Changing a minibinder against allophanate hydrolase

The target is bacterial allophanate hydrolase, or possibly one domain of it: MINNKILLAVNGTLMRGLALNPNMVAAQADFVREAHTAACYRCWSINDNHPGMIRTPGAGGEIALEIWAVPPAGLGEILAKEPAGLCIGKVELSDGSEVLGVLAEPWLVEGQKEITHLGGWRAYTGHFMTI

The starting binder has this sequence: QLTKAEEYRIVIRRLRRKLRRAENALAKNNFPRHNPAGREPPGPHDYFSREEVEDMAREIRRAIRRLERKLRAQ

The predicted pose of the binder on its target:
């Protein structure tokens, strides 16, 4: 926790420059740093609208993400606006630390294109910034 | 159907194009956010900071290097 804020890992449209990043700003969240998950996450594109990732012990890869500092009330605000099938749980980072992060329920990823091998949403879509 | 190698090449090419745009923005010191509606003149919050663009360029370079390693392993 930083200044009564909670670290939240995001790997999709909540990231800087992407479509739902205004929801992070509205929740008074602050960008902290870039990071990656530990090498145990699988990631899918959900109808090319947003990703979903799931911890898969013994499999998967490292998925690129951003760490944001979120006021506790902001977590509820962010989650309430997230697409159905996304949730918040505990995410292991490549440095071995644990933070809260956006994950997917298993039903959401059924039949979707897996993008684990590409390393995440920005690499898959090419959406780093809208410049 | 694309092979993994073909998919890596397509993604790498697209990322190199994005990297060049970020590098051009840094050279011009001009960082507008995307405004698809185009309805208003940009305000201060309609720009990325230089640090944000520098961070993004680094992230793109890392993504390219990771994909190039995977491509070579094919």
């Amino acid at each position: 926790m930083i200044n009564n804020k909670i670290l939240l890992a995001v790997n999709g449209t909540l990231m800087r420059g992407l479509a739902l990043n205004p929801n992070m700003v509205a929740a008074q969240a602050d960008f902290v740093r870039e990071a990656h998950t530990a090498a145990c996450y699988r990631c899918w594109s959900i109808n090319d609208n947003h990703p979903g990732m799931i911890r898969t012990p013994g499999a998967g890869g490292e998925i690129a993400l951003e760490i944001w500092a979120v006021p506790p009330a902001g977590l509820g605000e962010i989650l309430a606006k997230e697409p159905a099938g996304l949730c918040i749980g505990k995410v292991e980072l490549s440095d071995g630390s644990e933070v809260l992060g956006v994950l997917a329920e298993p039903w959401l990823v059924e039949g979707q294109k897996e993008i684990t091998h590409l390393g995440g949403w920005r690499a898959y879509t090419g959406h780093f910034m809208t410049i | 159907q694309l092979t993994k190698a073909e998919e890596y090449r397509i993604v790498i090419r697209r990322l190199r194009r994005k990297l060049r745009r970020a590098e051009n923005a840094l050279a011009k010191n001009n960082f507008p956010r995307h405004n698809p509606a185009g309805r208003e003149p940009p305000g201060p919050h309609d720009y990325f900071s230089r640090e944000e663009v520098e961070d993004m360029a680094r992230e793109i370079r890392r993504a390219i290097r990771r994909l190039e390693r995977k491509l070579r392993a094919q």

All structures and effects on binding here come from computation, not from measurement.

1. What does E7D+I60A do, given that binder E7 forms a salt bridge with target K113, hydrogen-bonds to H117 and touches L118, while binder I60 rests on target F128? The pair is predicted to be deleterious, so the starting design remains the current lead. D7 keeps the polar bonds, but A60 loses steady contact and the binder shifts. Either shortened side chain could be responsible.

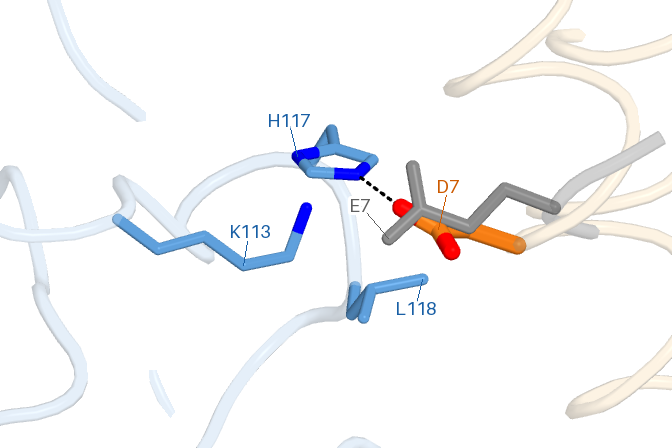
E7D near target K113, H117 and L118, with the old side chain gray, the new one orange and target residues blue. In every panel, a dashed line is a polar contact in that particular model; the description keeps to bonds found in a majority of the models.

2. Binder R14, in the first helix, hydrogen-bonds to the backbone of target A123 and Y124 and touches T125, so how does R14Y fare? It scores far below the current lead, and no reliable bound arrangement emerges. Tyrosine probably cannot reproduce the way arginine's flexible, charged tip donates hydrogen bonds to backbone carbonyls.

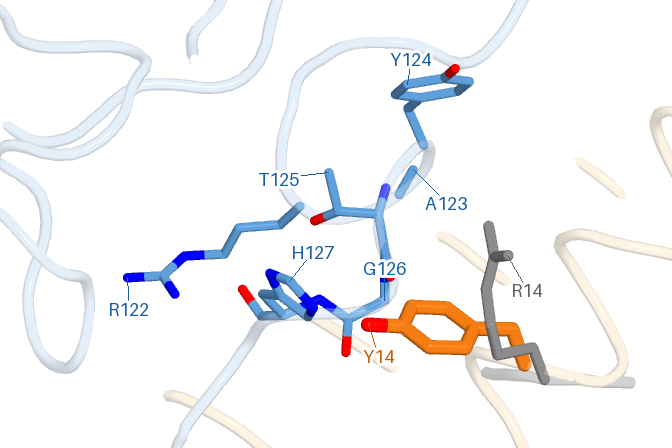
R14Y, laid onto the earlier pose, beside target residues R122 through H127.

3. What follows from F48L, at a binder loop residue that lies against target G17, M129 and I131? This change is expected to enhance affinity and is carried forward. L48 keeps only I131 as a steady partner, while binder E59 gains a salt bridge to target R16. The smaller side chain may let the binder settle differently, though the local contacts do not explain the gain.

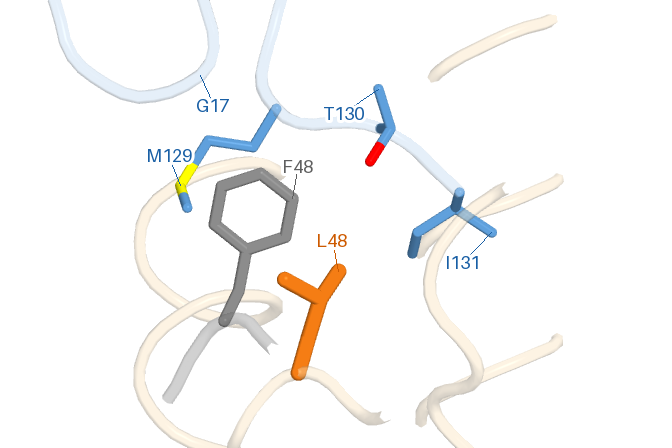
F48L among target G17, M129, T130 and I131.

4. How about R14L+L67F, where binder R14 bonds to the backbone of target A123 and Y124, and L67, in the binder's second helix, touches target L118? The variant is expected to be a much weaker binder and is dropped. It docks differently, with L14 on target G119 and F67 on A123, G126 and H127. A likely cause is that leucine's side chain cannot form hydrogen bonds, but this step alone cannot separate the changes.

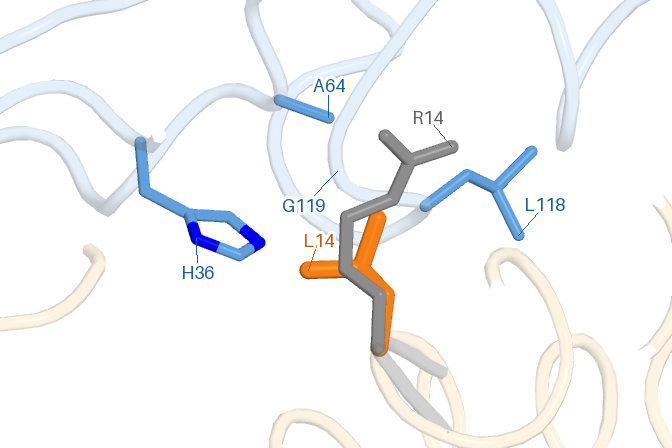
R14L, with the old binder laid onto the new pose, near target H36, A64, L118 and G119.

5. And what of L67F alone, which puts a ring where the binder's leucine meets target L118? It is predicted to be neutral, and L67 stays. F67 touches target L118 and A123, while contacts along the binder's first helix are both gained and lost. Since the ring is tolerated, R14L looks responsible for the previous result.

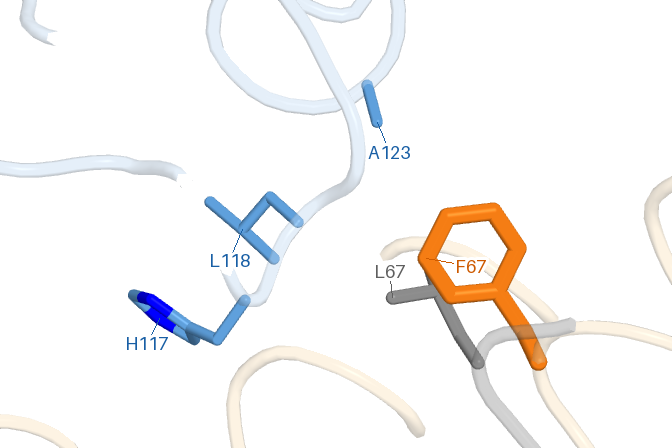
L67F beside target H117, L118 and A123.

6. Binder E59 forms salt bridges with target R16 and R122 but lies near acidic E34 and E66, and both it and binder I60 touch target F128: what does E59Q+I60A bring? It scores about level with the current lead and is not kept. Q59 hydrogen-bonds to target R122, and both new residues reach F128. Removing the charge plausibly gives up attraction and repulsion in similar measure. The tolerance of A60 here also casts some suspicion on E7D in step 1.

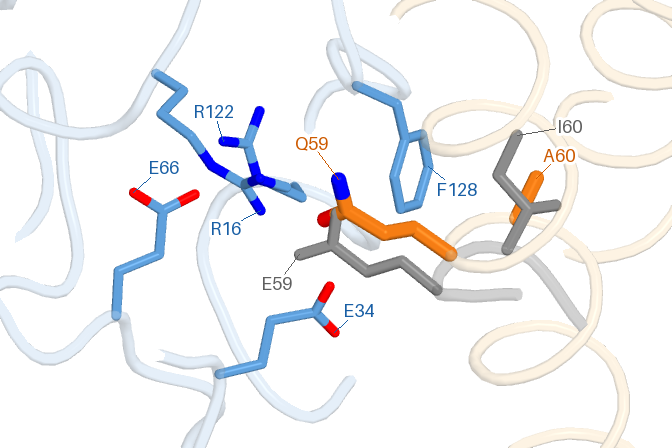
E59Q+I60A with target R16, E34, E66, R122 and F128.

7. What happens with R14H, which offers a polar ring in place of the binder arginine bonded to the backbone of target A123 and Y124? It underperforms badly in silico. The binder adopts another pose, in which H14 only grazes target H36. Tyrosine, leucine and histidine all fall short here, suggesting that the site needs arginine's combination of reach, charge and hydrogen-bond donors.

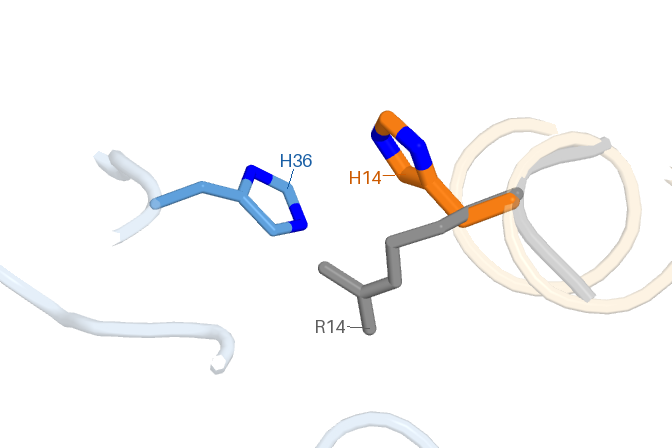
R14H, with the old binder laid onto the new pose, near target H36.

8. What do the charge reversals E7R+K18E do, when binder E7 engages target K113 and H117, and binder K18 hydrogen-bonds to the backbone of target G126? Predicted affinity is about unchanged, and the current lead stands. The binder sits differently, however: R7 pairs with target E34 close to the like-charged R16, and E18 just brushes target H117. A similar result from another pose says little about whether the original interface accepts these charges.

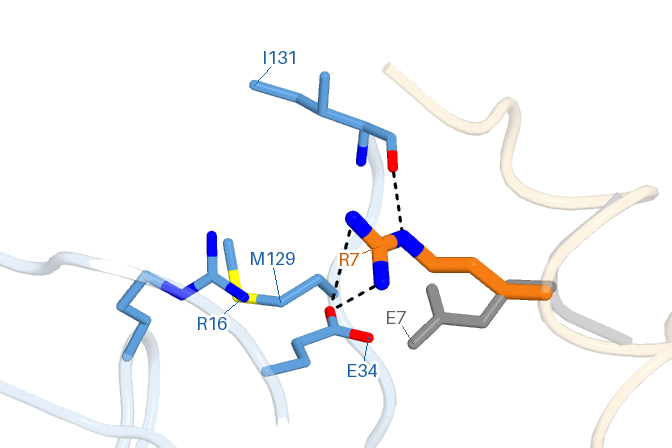
E7R, with the old binder laid onto the new pose, near target R16, E34, M129 and I131.

9. Binder Y8 lies against target H117 and L118, and binder I60 against target F128, so what comes of Y8N+I60M? The pair is predicted to be strongly deleterious, and the binder can no longer be placed with confidence. Asparagine lacks tyrosine's broad packing surface, and methionine is more flexible than isoleucine. Either difference, or both, might matter.

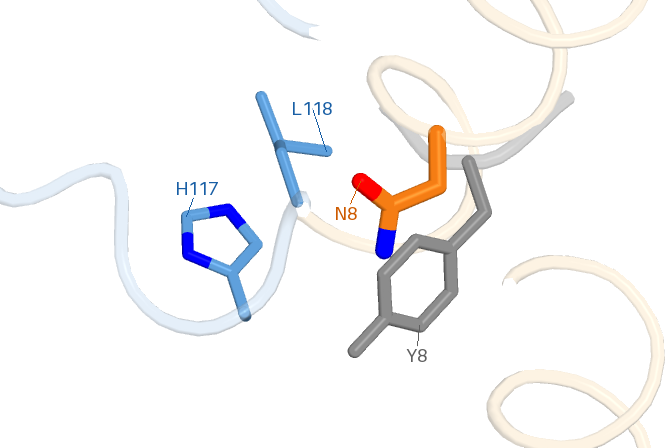
Y8N, laid onto the earlier pose, beside target H117 and L118.

10. What is the effect of K70L, near the end of the binder's second helix, where lysine hydrogen-bonds to the backbone of target H117? It is expected to reduce affinity sharply. L70 hardly reaches H117, and salt bridges from binder E59 to target R16 and from binder R66 to target E62 disappear. The lysine's amino group probably pins this end of the helix in a way that a hydrocarbon cannot.

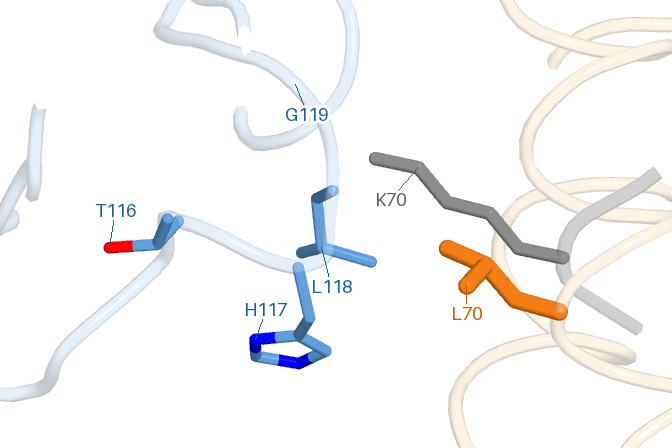
K70L beside target T116, H117, L118 and G119.

11. Binder A63, in the second helix, has no steady contact with the target; what does A63F do there? It outperforms the current lead in silico and takes its place. F63 nestles against target A64, R122, A123 and F128, with no contacts lost elsewhere. The ring appears to fill a largely nonpolar hollow that alanine leaves empty.

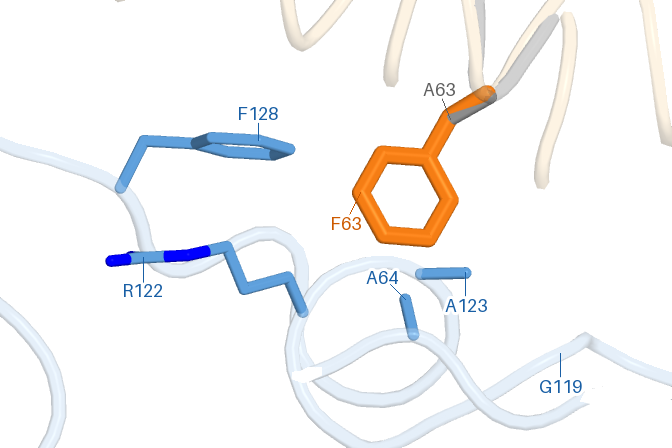
A63F among target A64, G119, R122, A123 and F128.

12. How do the aromatic changes E7Y+K18F fare, with binder E7 bonded to target K113 and H117, and binder K18 now resting on target F128? They score far below the current lead. The binder relocates, putting Y7 against target E34, F128 and M129, and F18 against L118 and G119. The lost charged groups may help to set the original orientation, though neither change is tested alone.

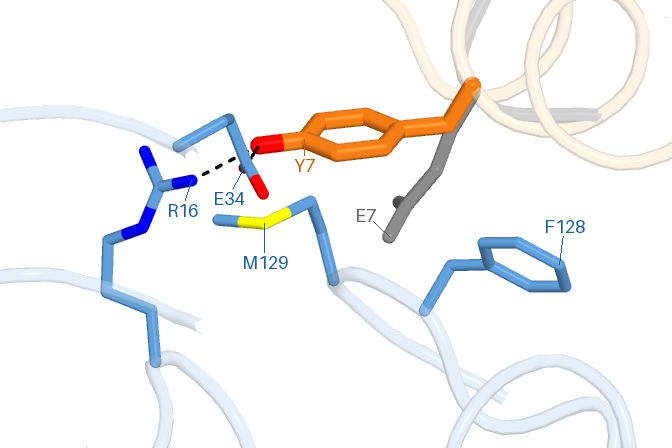
E7Y, with the old binder laid onto the new pose, near target R16, E34, F128 and M129.

13. What about R21I, at a residue of the binder's first helix that only skims target I131? The change is predicted to be neutral and is left behind. I21 makes fuller contact with I131, and binder L48 picks up target M129. This position may be too peripheral for extra packing to count for much.

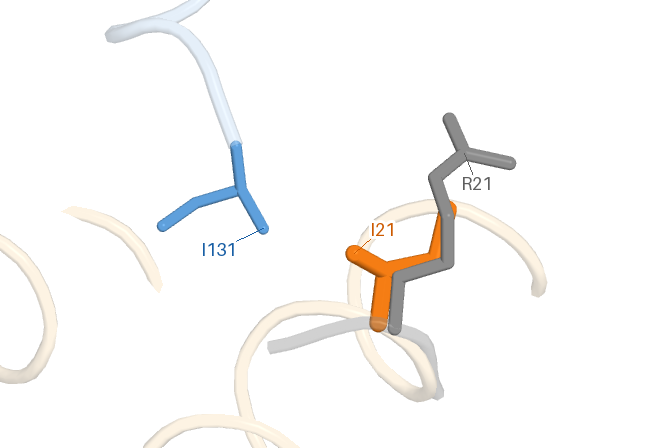
R21I next to target I131.

14. Binder Y8 covers target H117 and L118, while binder L48 now sits only lightly on target M129, T130 and I131: where does Y8S+L48F land? It scores on a par with the current lead, which is retained. F48 presses more fully on those loop residues, but S8 scarcely meets its partners and binder K70 loses its backbone bond. A gain may offset a loss, and Y8 seems dispensable at least in this combination.

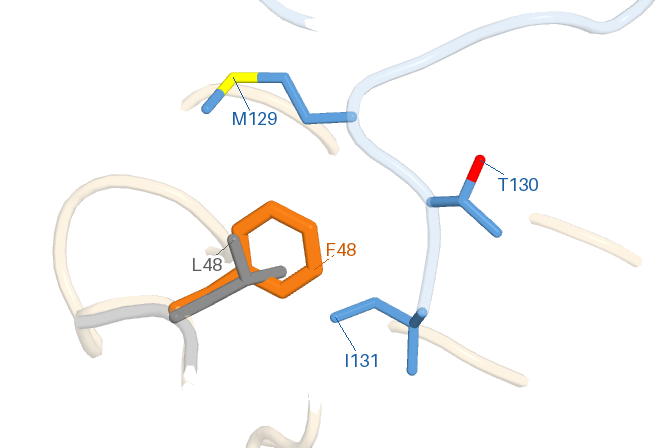
L48F beside target M129, T130 and I131.

15. What does K18M do, swapping the binder lysine on target F128 for an uncharged chain of similar length? The result is expected to be a far weaker binder. M18 makes only glancing contact with target G126, although binder L48 and F63 each extend their packing. Lysine's ability to bond to the backbone of this target loop may matter, but the contacts do not fully explain so large a drop.

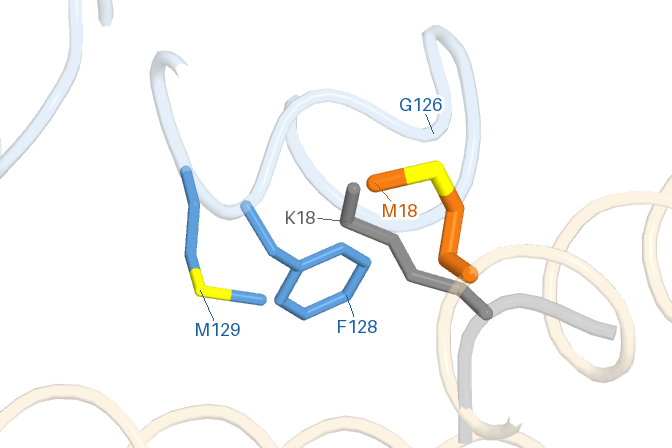
K18M near target G126, F128 and M129.

16. Binder V11, in the first helix, touches target L118 and A123, so what follows from V11D? It is predicted to be severely deleterious, and no dependable pose is found. A carboxylate facing these nonpolar residues would probably shed water without gaining a charged partner. Aspartate is also a poor helix former.

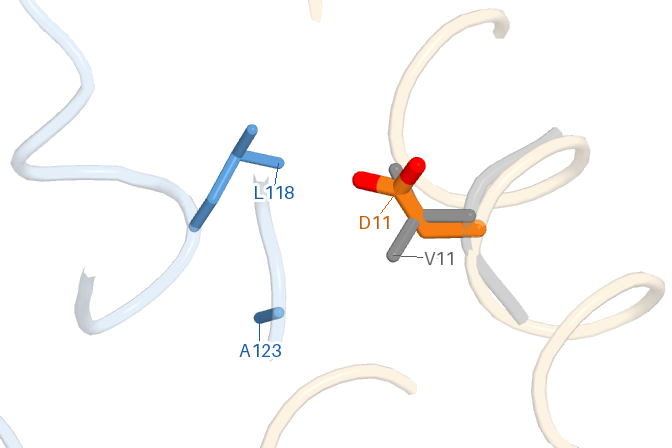
V11D, laid onto the earlier pose, beside target L118 and A123.

17. What of V11A+E59Q, which trims that same valine and neutralizes the binder glutamate paired with target R122 near E34 and E66? The pair is predicted to be beneficial, and both changes enter the current lead. A11 lightly brushes target L118 and A123, Q59 stays against E34 and F128, and binder K18 gains a hydrogen bond to the backbone of target M129. Alanine may favor the helix while staying nonpolar, and glutamine may ease repulsion, but this step cannot divide the credit.

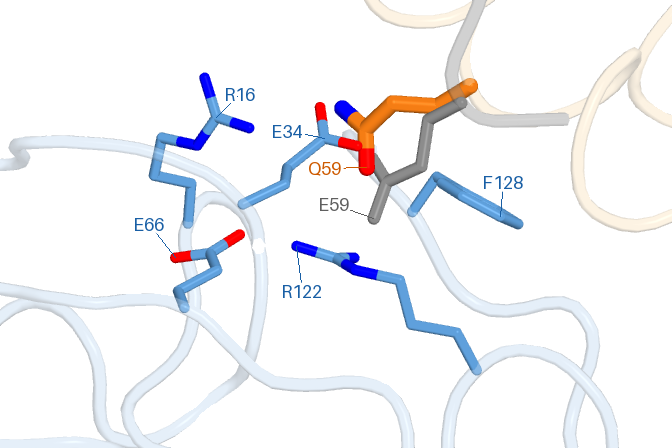
E59Q with target R16, E34, E66, R122 and F128.

18. How does R21E fare, reversing the charge of the binder residue at the edge of target I131? Affinity is expected to stay about the same, so R21 remains. E21 is just as loosely engaged; binder E7 regains packing with target H117, while binder L48 and V53 lose I131. Positive, negative and nonpolar side chains perform alike here, which suggests a minor role.

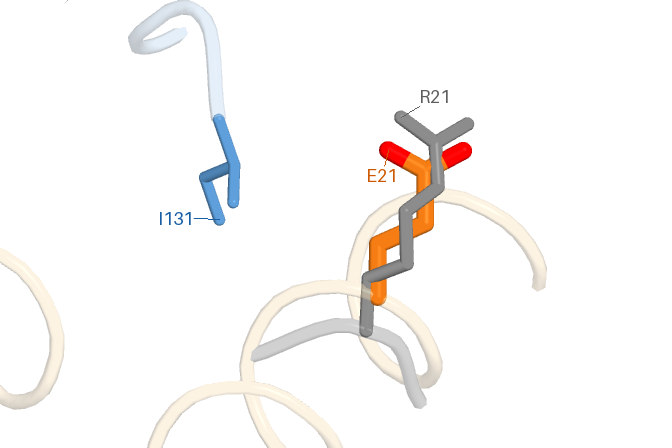
R21E next to target I131.

19. What happens with Q59E, which restores a charge to the binder residue lying against target E34 and F128? It is predicted to be neutral, and Q59 is kept. E59 forms salt bridges with target R16 and R122 but again sits near E34 and E66, and binder D55 loses its own bridge to R16. These effects seem to cancel, pointing to V11A as the likelier source of the gain in step 17.

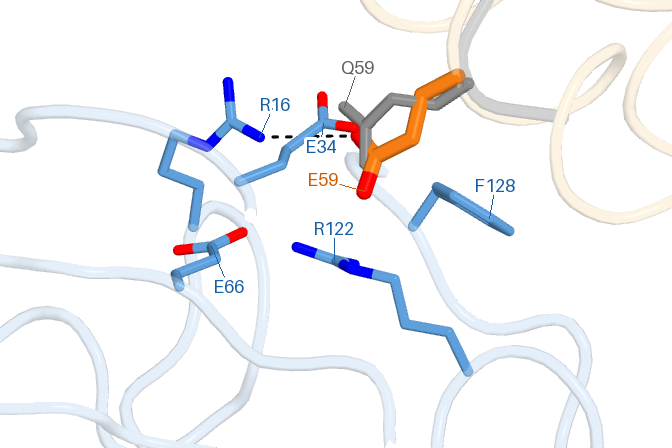
Q59E with target R16, E34, E66, R122 and F128.

The best design overall carries V11A+F48L+E59Q+A63F, scores far above the start and has a confidently predicted interface. Its sequence is: QLTKAEEYRIAIRRLRRKLRRAENALAKNNFPRHNPAGREPPGPHDYLSREEVEDMARQIRRFIRRLERKLRAQ

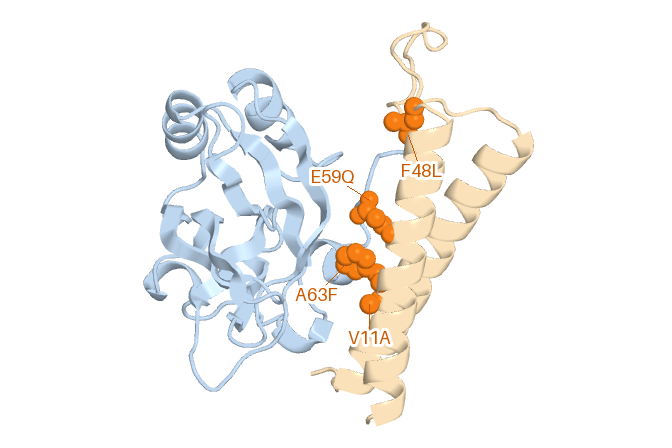
The whole final complex, with the target pale blue, the binder pale orange and the side chains of V11A+F48L+E59Q+A63F as orange spheres.

What, then, does this target want from a binder? The predictions favor long, positively charged side chains that can reach its backbone: binder R14 at target Y124, K18 at M129 and K70 at H117. Every single change tried at these positions is predicted to be strongly deleterious. They also favor an aromatic ring at binder position 63, against target A64, R122, A123 and F128, a small nonpolar residue at position 11, and leucine at position 48, where phenylalanine scores lower when compared alone.

Around these, the modelled interface has binder Y8 and L67 on target L118, and binder L15, M56 and I60 on target F128. Binder E7, D55, R62 and R66 form salt bridges with target K113, R16, E34 and E62, respectively, though none of these is tested in isolation. Binder position 21 is permissive, 59 accepts glutamine or glutamate, and 67 accepts leucine or phenylalanine. The predictions argue against aspartate at position 11, and against trading the backbone-binding arginine and lysines for rings or nonpolar chains.